# Fitting a helical minibinder to a MoaD/ThiS family protein

Exposed tryptophans and methionines lie among charged side chains at this site on a MoaD/ThiS family protein from Actinomycetes. The chemical problem was to cover the greasy surfaces without stripping water from polar groups and leaving them unpartnered.

Target sequence: MTVTVQVPHGMAWCTGGRRVVDGEGATVGELWAHLAAAYPELMWRLSTEAGEPSRWIRVALDGQKVAQQDVPRASLAGVTIVAITVMEAAPAAAPMGSRNPF

Starting binder, 75 residues: NPVTDEDIYRLYRELAELAGRSDSPQVMMAKDFMRRDLRPAVRRLEAGEEFTAAELEILYSQIKHTKEFVEEALQ

This is the structural model for those sequences.
């Protein structure tokens, strides 16, 4: 299934300056794999080390938010637009790795 | 001018300092990328691994774009 993907603000440099790109997949997880092949620099930032969607982003399908735990398996059947955004500043930041190891 | 090892070290230190100022989701996403990809590359360079001029340019660009992303997130 072909969908229109809206990239996060500030990341269009990864896609030749385009905020919008085409993607393919039956699920968001398959879409991620397709985009990783086409736009590796973009998807390195939007993916975990395992290649799954980052916990710091939101995915919306035709304007409807997908629960974070459901994102990899969410169906793209009948979907036109997949919007990827970075979460707003969250008051309960993730606790893992409380120190930057730099 | 070609990118040097010292340019990489300076820019990475600047990025690391800025990233340490915040735990916002934008900065945390940048920190995940730094831990996974940027820091290992900088450590290989520090350990004496030879990088071609093209590889140094790519690494510098990755650090620079990450720094710009963090700077915007700190606004």

Nothing was measured at the bench, so all structures and effects on binding are computed predictions. Each mutant was made from, and compared with, the best design so far, called the incumbent.

## 1. M29L and Q62R

Relative to the start, M29L with Q62R made the predicted interaction much stronger. The starting binder could not be placed reliably on the target. Now L29, on helix 2, rested against the target's W56 and I57. On helix 3, R62 formed a salt bridge with target E41, lay against W44 and made a backbone hydrogen bond with R45. Either replacement could have driven the gain, and both were carried forward.

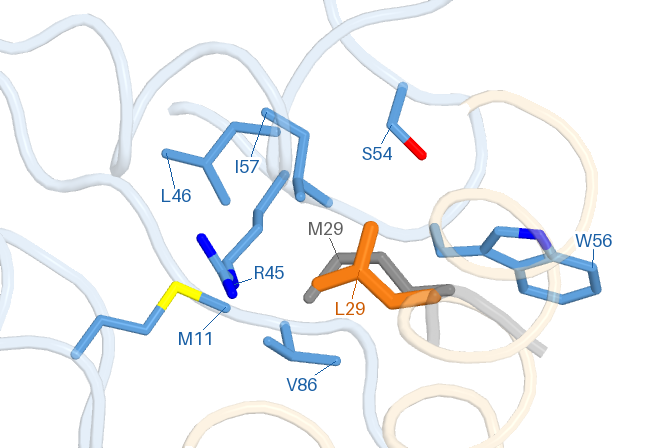
M29L beside target L46, W56, I57 and V86, with the old side chain gray, the new one orange and target residues blue. Dashes in these pictures mark polar contacts in a single prediction; the discussion ignores those that don't recur across predictions.

## 2. D32H

Our calculations indicated that D32H strongly disfavored complex formation. D32, on helix 2, had hydrogen-bonded to the target's W56, and the mutant had no dependable pose. A compact carboxylate is a good acceptor for an indole NH, an arrangement that the bulkier histidine probably could not reproduce.

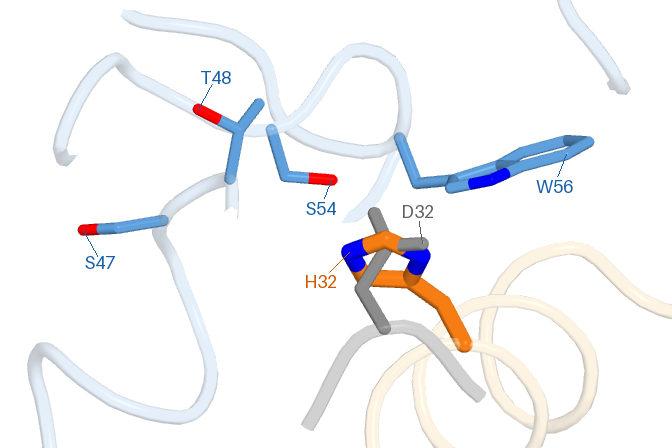
D32H near target S47, T48, S54 and W56.

## 3. Q26M and D32V

With Q26M and D32V, the binder was predicted to bind far less readily. Q26, on helix 2, had touched the target's V86, but this mutant could not be positioned with confidence. Valine cannot make the hydrogen bond to target W56, so D32V was the likelier cause, although Q26M may have contributed.

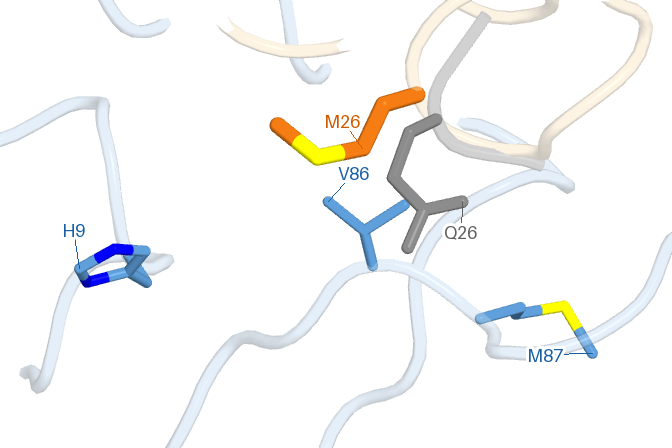
Q26M near target H9, V86 and M87.

## 4. F69H and E72I

Against the incumbent, F69H with E72I made the modelled interaction much weaker. On helix 3, F69 had covered the target's M11, which histidine only grazed, and isoleucine lost the faint contact of E72 with target H9. A smaller, more polar ring plausibly suited methionine poorly, but the two effects were not separated.

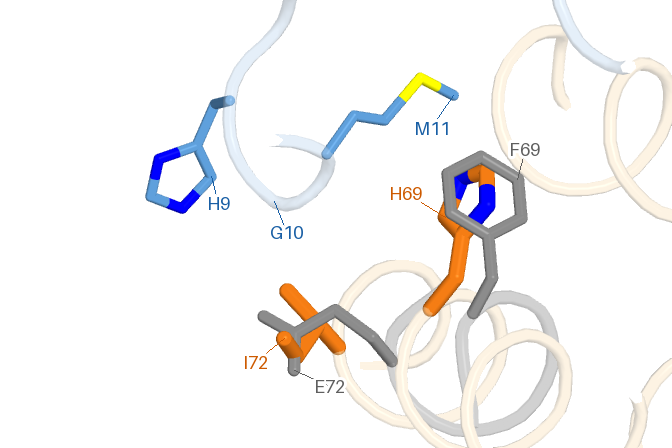
F69H and E72I opposite target H9, G10 and M11.

## 5. P25W and F33Y

The calculations indicated that P25W with F33Y, both on helix 2, disfavored the complex. P25 had sat against the target's W56, M87, E88 and A89; tryptophan traded the last two for R58 and F102. Y33 lay on target W44 and R45, as phenylalanine had, and the binder's L29 reached target V86. These contacts did not clearly explain the loss.

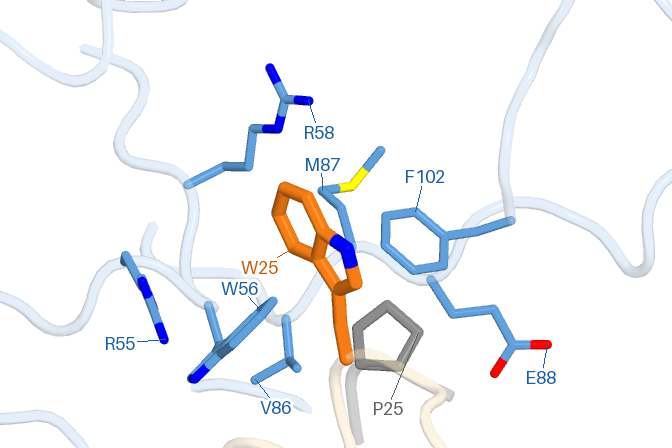
P25W among target W56, R58, M87, E88 and F102.

## 6. D32Y and R62K

Carrying D32Y and R62K, the binder was expected to bind much less readily. No reliable pose emerged. Tyrosine put a large ring where aspartate had bonded to target W56, while lysine kept the charge that complemented target E41 but lacked arginine's flat guanidinium group. Either could have hurt.

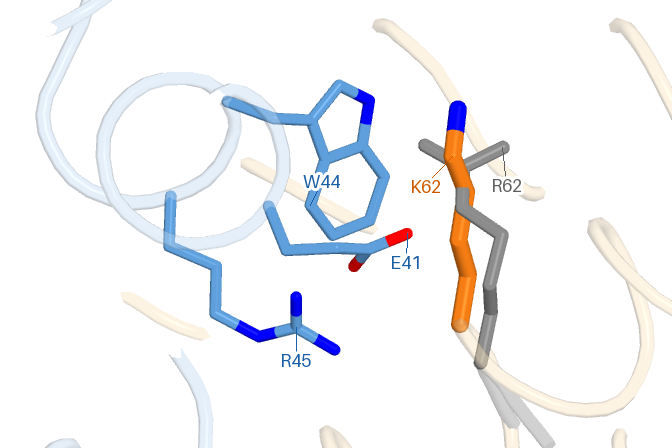
R62K beside target E41, W44 and R45.

## 7. I8V and L29M

Compared with the incumbent, I8V with L29M greatly weakened the predicted interaction. Position 8, on helix 1, had no lasting target contact with either residue. M29 kept the target's W56 and reached M11, L46 and V86 but lost I57, and the binder's R62 lost its backbone hydrogen bond with target R45. Methionine may have fitted less well, or the smaller valine may have loosened the binder's own fold.

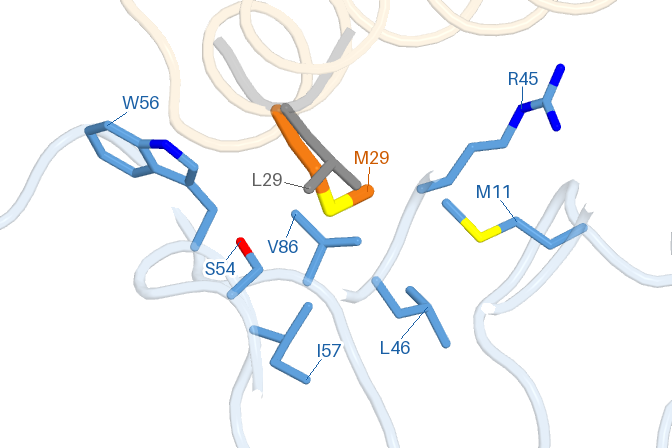
L29M among target M11, L46, W56, I57 and V86.

## 8. Q26P and M28Q

Our calculations found Q26P with M28Q roughly neutral toward complex formation. P26 still met the target's V86, Q28 met W56 as methionine had, and the binder's L29 added target V86. These helix 2 positions seemed to tolerate quite different chemistry, but the incumbent stayed.

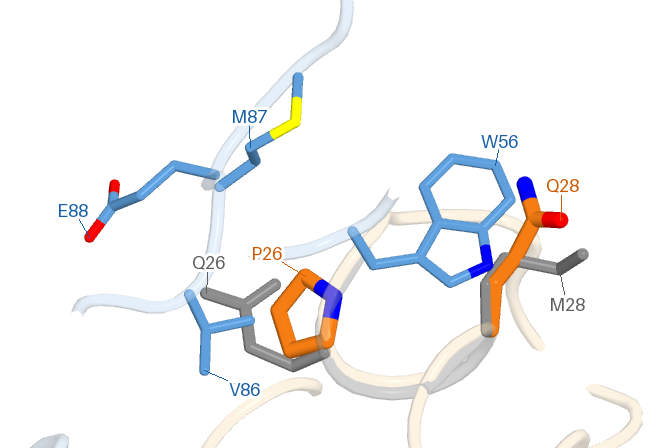
Q26P and M28Q near target W56, V86, M87 and E88.

## 9. H65W

With H65W, the binder was predicted to engage the target far less readily. H65, on helix 3, had rested on the target's W13, and tryptophan spread onto M11 and R45 as well. Meanwhile the binder's R62 and T66 lost their hydrogen bonds with R45, suggesting that the larger ring crowded that arginine.

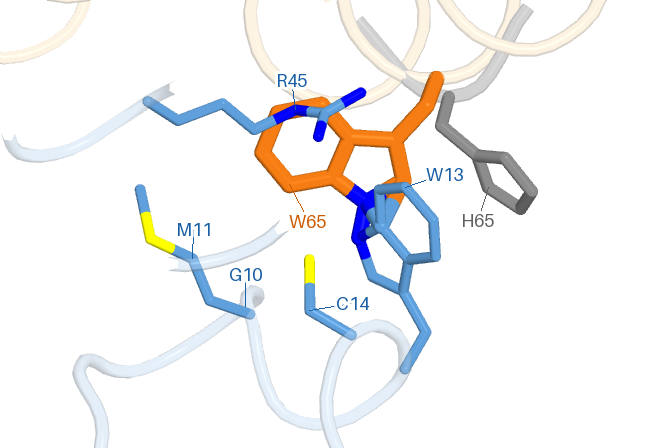
H65W beside target M11, W13 and R45.

## 10. Q26F and F69V

Relative to the incumbent, Q26F with F69V made the computed interaction much weaker. F26 kept the target's V86 and added M11, whereas V69 touched target W13 in place of M11. As in mutant 4, removing F69 accompanied a large loss, and a ring supplied from helix 2 was apparently no substitute.

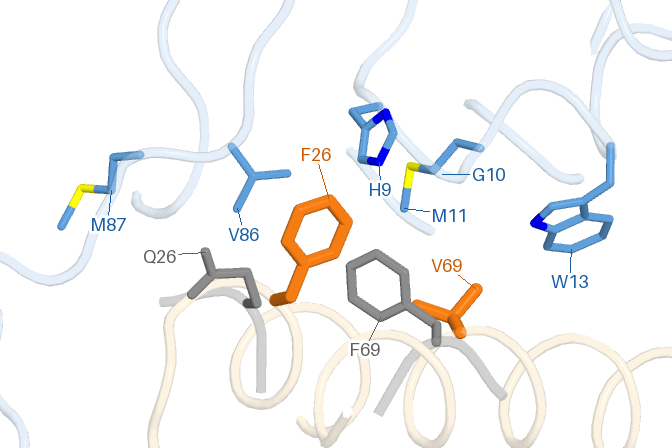
Q26F and F69V around target M11, W13 and V86.

## 11. D37I

Our calculations indicated that D37I strongly favored complex formation. D37, on helix 2, had made no persistent target contact, but isoleucine settled against the target's W44. The binder's R62 gained packing against target E41, although both R62 and T66 lost their hydrogen bonds with target R45. Exchanging a carboxylate for hydrocarbon beside an indole probably outweighed those losses. This mutant became the incumbent.

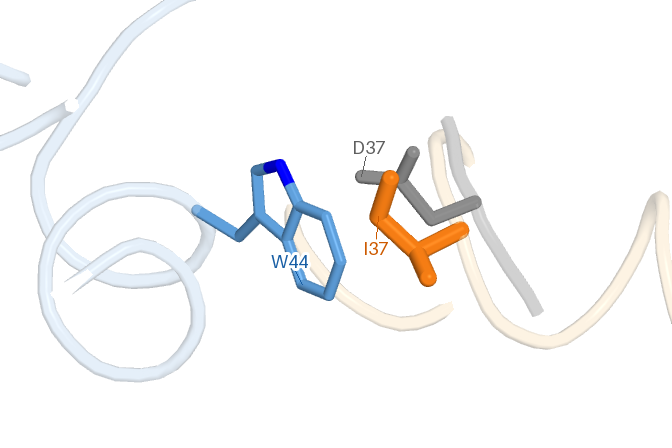
D37I next to target W44.

## 12. F33E

With F33E, the binder was expected to bind far less readily. Phenylalanine had spanned the target's W44 and R45; glutamate formed a salt bridge with R45 but let go of W44. The binder's T66 also regained its bond to R45, and its R39 reached target F102. These gains apparently could not repay the loss of aromatic cover on W44.

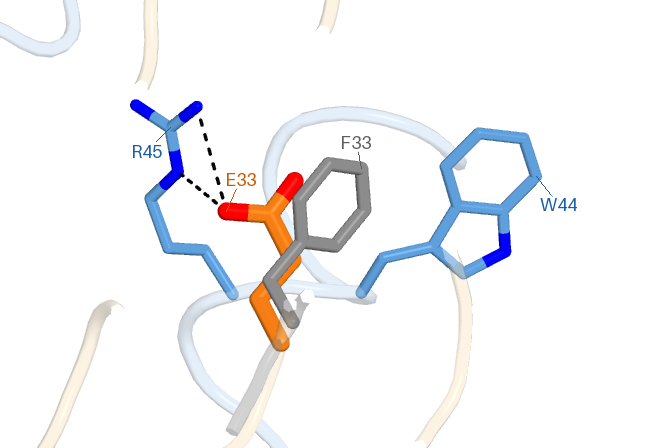
F33E beside target W44 and R45.

## 13. Q26W and F33S

Against the incumbent, Q26W with F33S made the predicted interaction much weaker. W26 touched the target's M11 as well as V86, while S33 kept target W44 but lost R45. Elsewhere, the binder's R35 gained a salt bridge with target E49, P25 left target W56, and E72 lost a hydrogen bond to target H9. The interface seemed to shift, perhaps because serine left a gap or tryptophan needed more room.

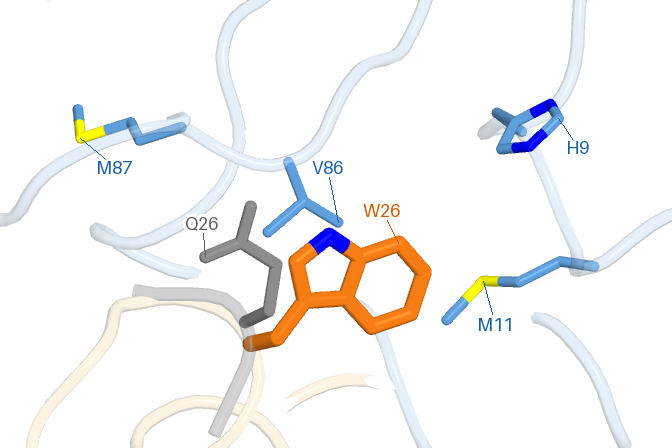
Q26W near target H9, M11, V86 and M87.

## 14. F33Y and R36Y

The calculations indicated that F33Y with R36Y favored the complex. Y33 preserved the packing on the target's W44 and R45 and added a hydrogen bond to R45. One turn along helix 2, Y36 stayed against target T48 and E49 but gave up arginine's hydrogen bonds to the backbone of W44 and S47. The binder's R62 and T66 recovered their bonds with R45.

Tyrosine at 33 plausibly served both an aromatic and a polar neighbor, but it had also appeared in the losing mutant 5, so the credit belonged to the pair. Both replacements were carried forward.

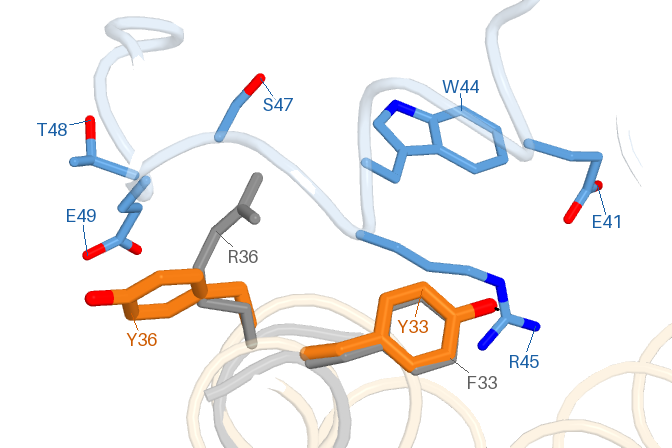
R36Y and F33Y along target W44, R45, S47, T48 and E49.

## 15. P25Y

With P25Y, the binder was predicted to bind about as before. Tyrosine retained proline's contacts with the target's M87, E88 and A89 and added W56, while the binder's K31 reached target F102. The extra contact brought no evident benefit, and proline stayed.

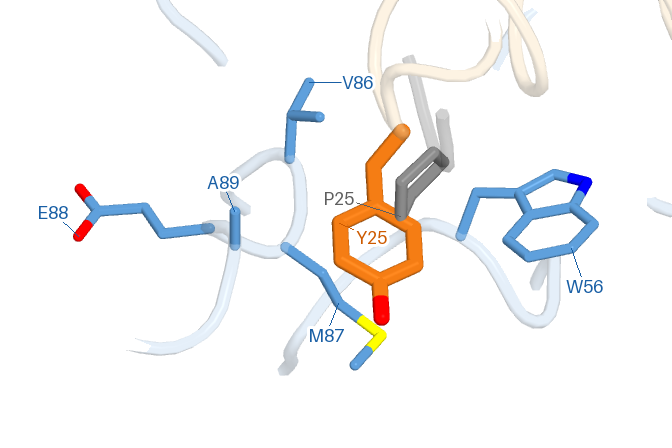
P25Y beside target W56, M87, E88 and A89.

## 16. R62D

Relative to the incumbent, R62D made the modelled interaction much weaker. Arginine had paired with the target's E41 and contacted W44 and R45, and without it no trustworthy pose remained. Aspartate was probably too short for those contacts, and its charge would be expected to repel E41.

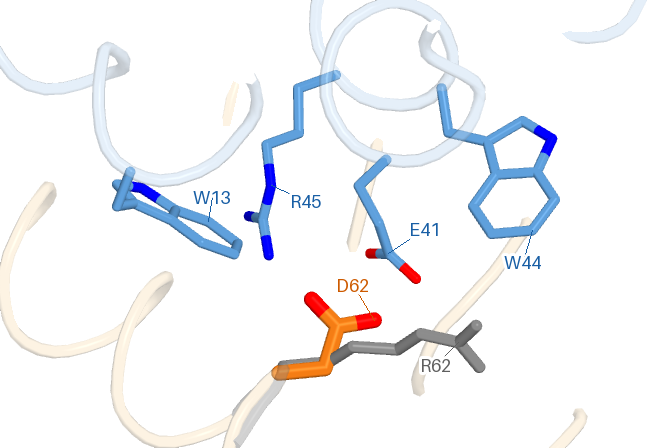
R62D, with the mutant laid onto the earlier design's pose, near target E41, W44 and R45.

## 17. Y36K and H65L

Our calculations indicated that Y36K with H65L disfavored complex formation. K36 hydrogen-bonded to the target's backbone at S47 and T48 and still touched E49, but lost tyrosine's packing on T48. L65 remained on target W13. Farther away, the binder's Q26 left target V86, and R62 lost its packing on target E41 and its backbone bond with R45. Losing either ring may have changed how the helices sat.

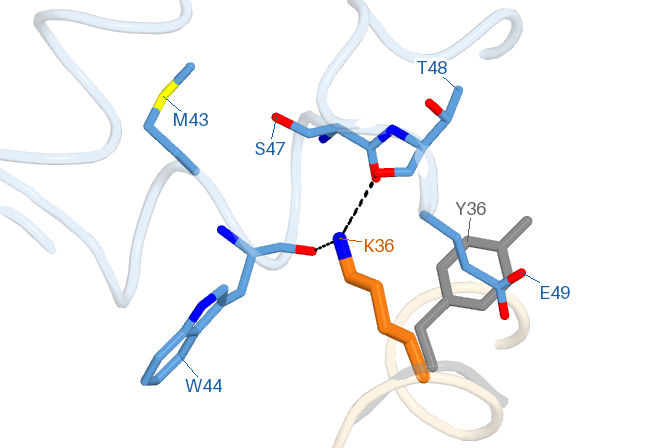
Y36K beside target S47, T48 and E49.

## 18. L29M

With L29M alone, the binder was predicted to bind less readily. Leucine had nestled among the target's L46, W56, I57 and V86, and methionine again lost I57 while gaining M11. Branched leucine probably matched this hydrophobic patch better than a longer, more flexible chain, and it was retained.

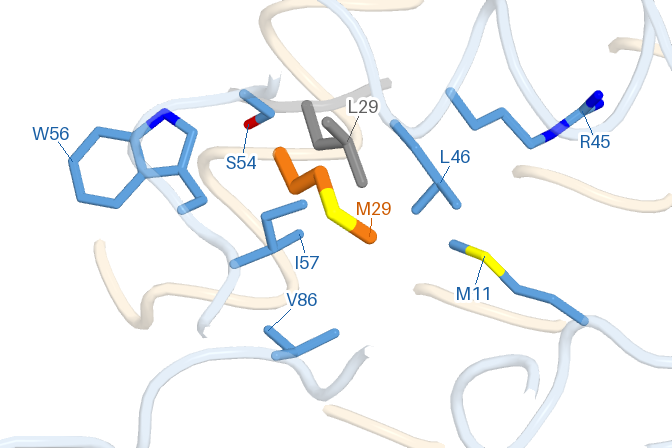
L29M amid target M11, L46, W56, I57 and V86.

## The best design and what the target wants

Mutant 14 was the best overall, carrying M29L, F33Y, R36Y, D37I and Q62R. It was predicted to bind far better than the start, with a confidently modelled interface.

Final sequence: NPVTDEDIYRLYRELAELAGRSDSPQVMLAKDYMRYILRPAVRRLEAGEEFTAAELEILYSRIKHTKEFVEEALQ

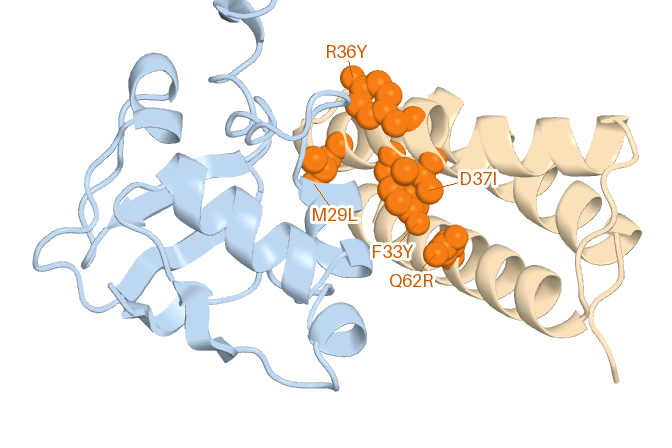
The whole final complex, with the target pale blue, the binder pale orange and side chains that differ from the start as orange spheres.

The predictions favored an interface built around the target's W56 and W44. At W56, they preferred leucine at binder position 29, reaching I57, and aspartate at 32 to accept a hydrogen bond. At W44, they preferred hydrophobic isoleucine at binder position 37, an aromatic ring at 33, and arginine at 62 paired with target E41. Tyrosines at 33 and 36 were favored together. Histidine at 65 suited target W13, and phenylalanine at 69 appeared to suit target M11, though it was only changed in double mutants. Binder positions 25, 26 and 28 tolerated some variation.

The predictions argued against acidic residues at binder positions 33, 37 and 62, methionine at 29, tryptophan at 65, and giving up D32. Reaching more of the target did not by itself improve predicted binding; the shape and polarity of each side chain seemed to matter more.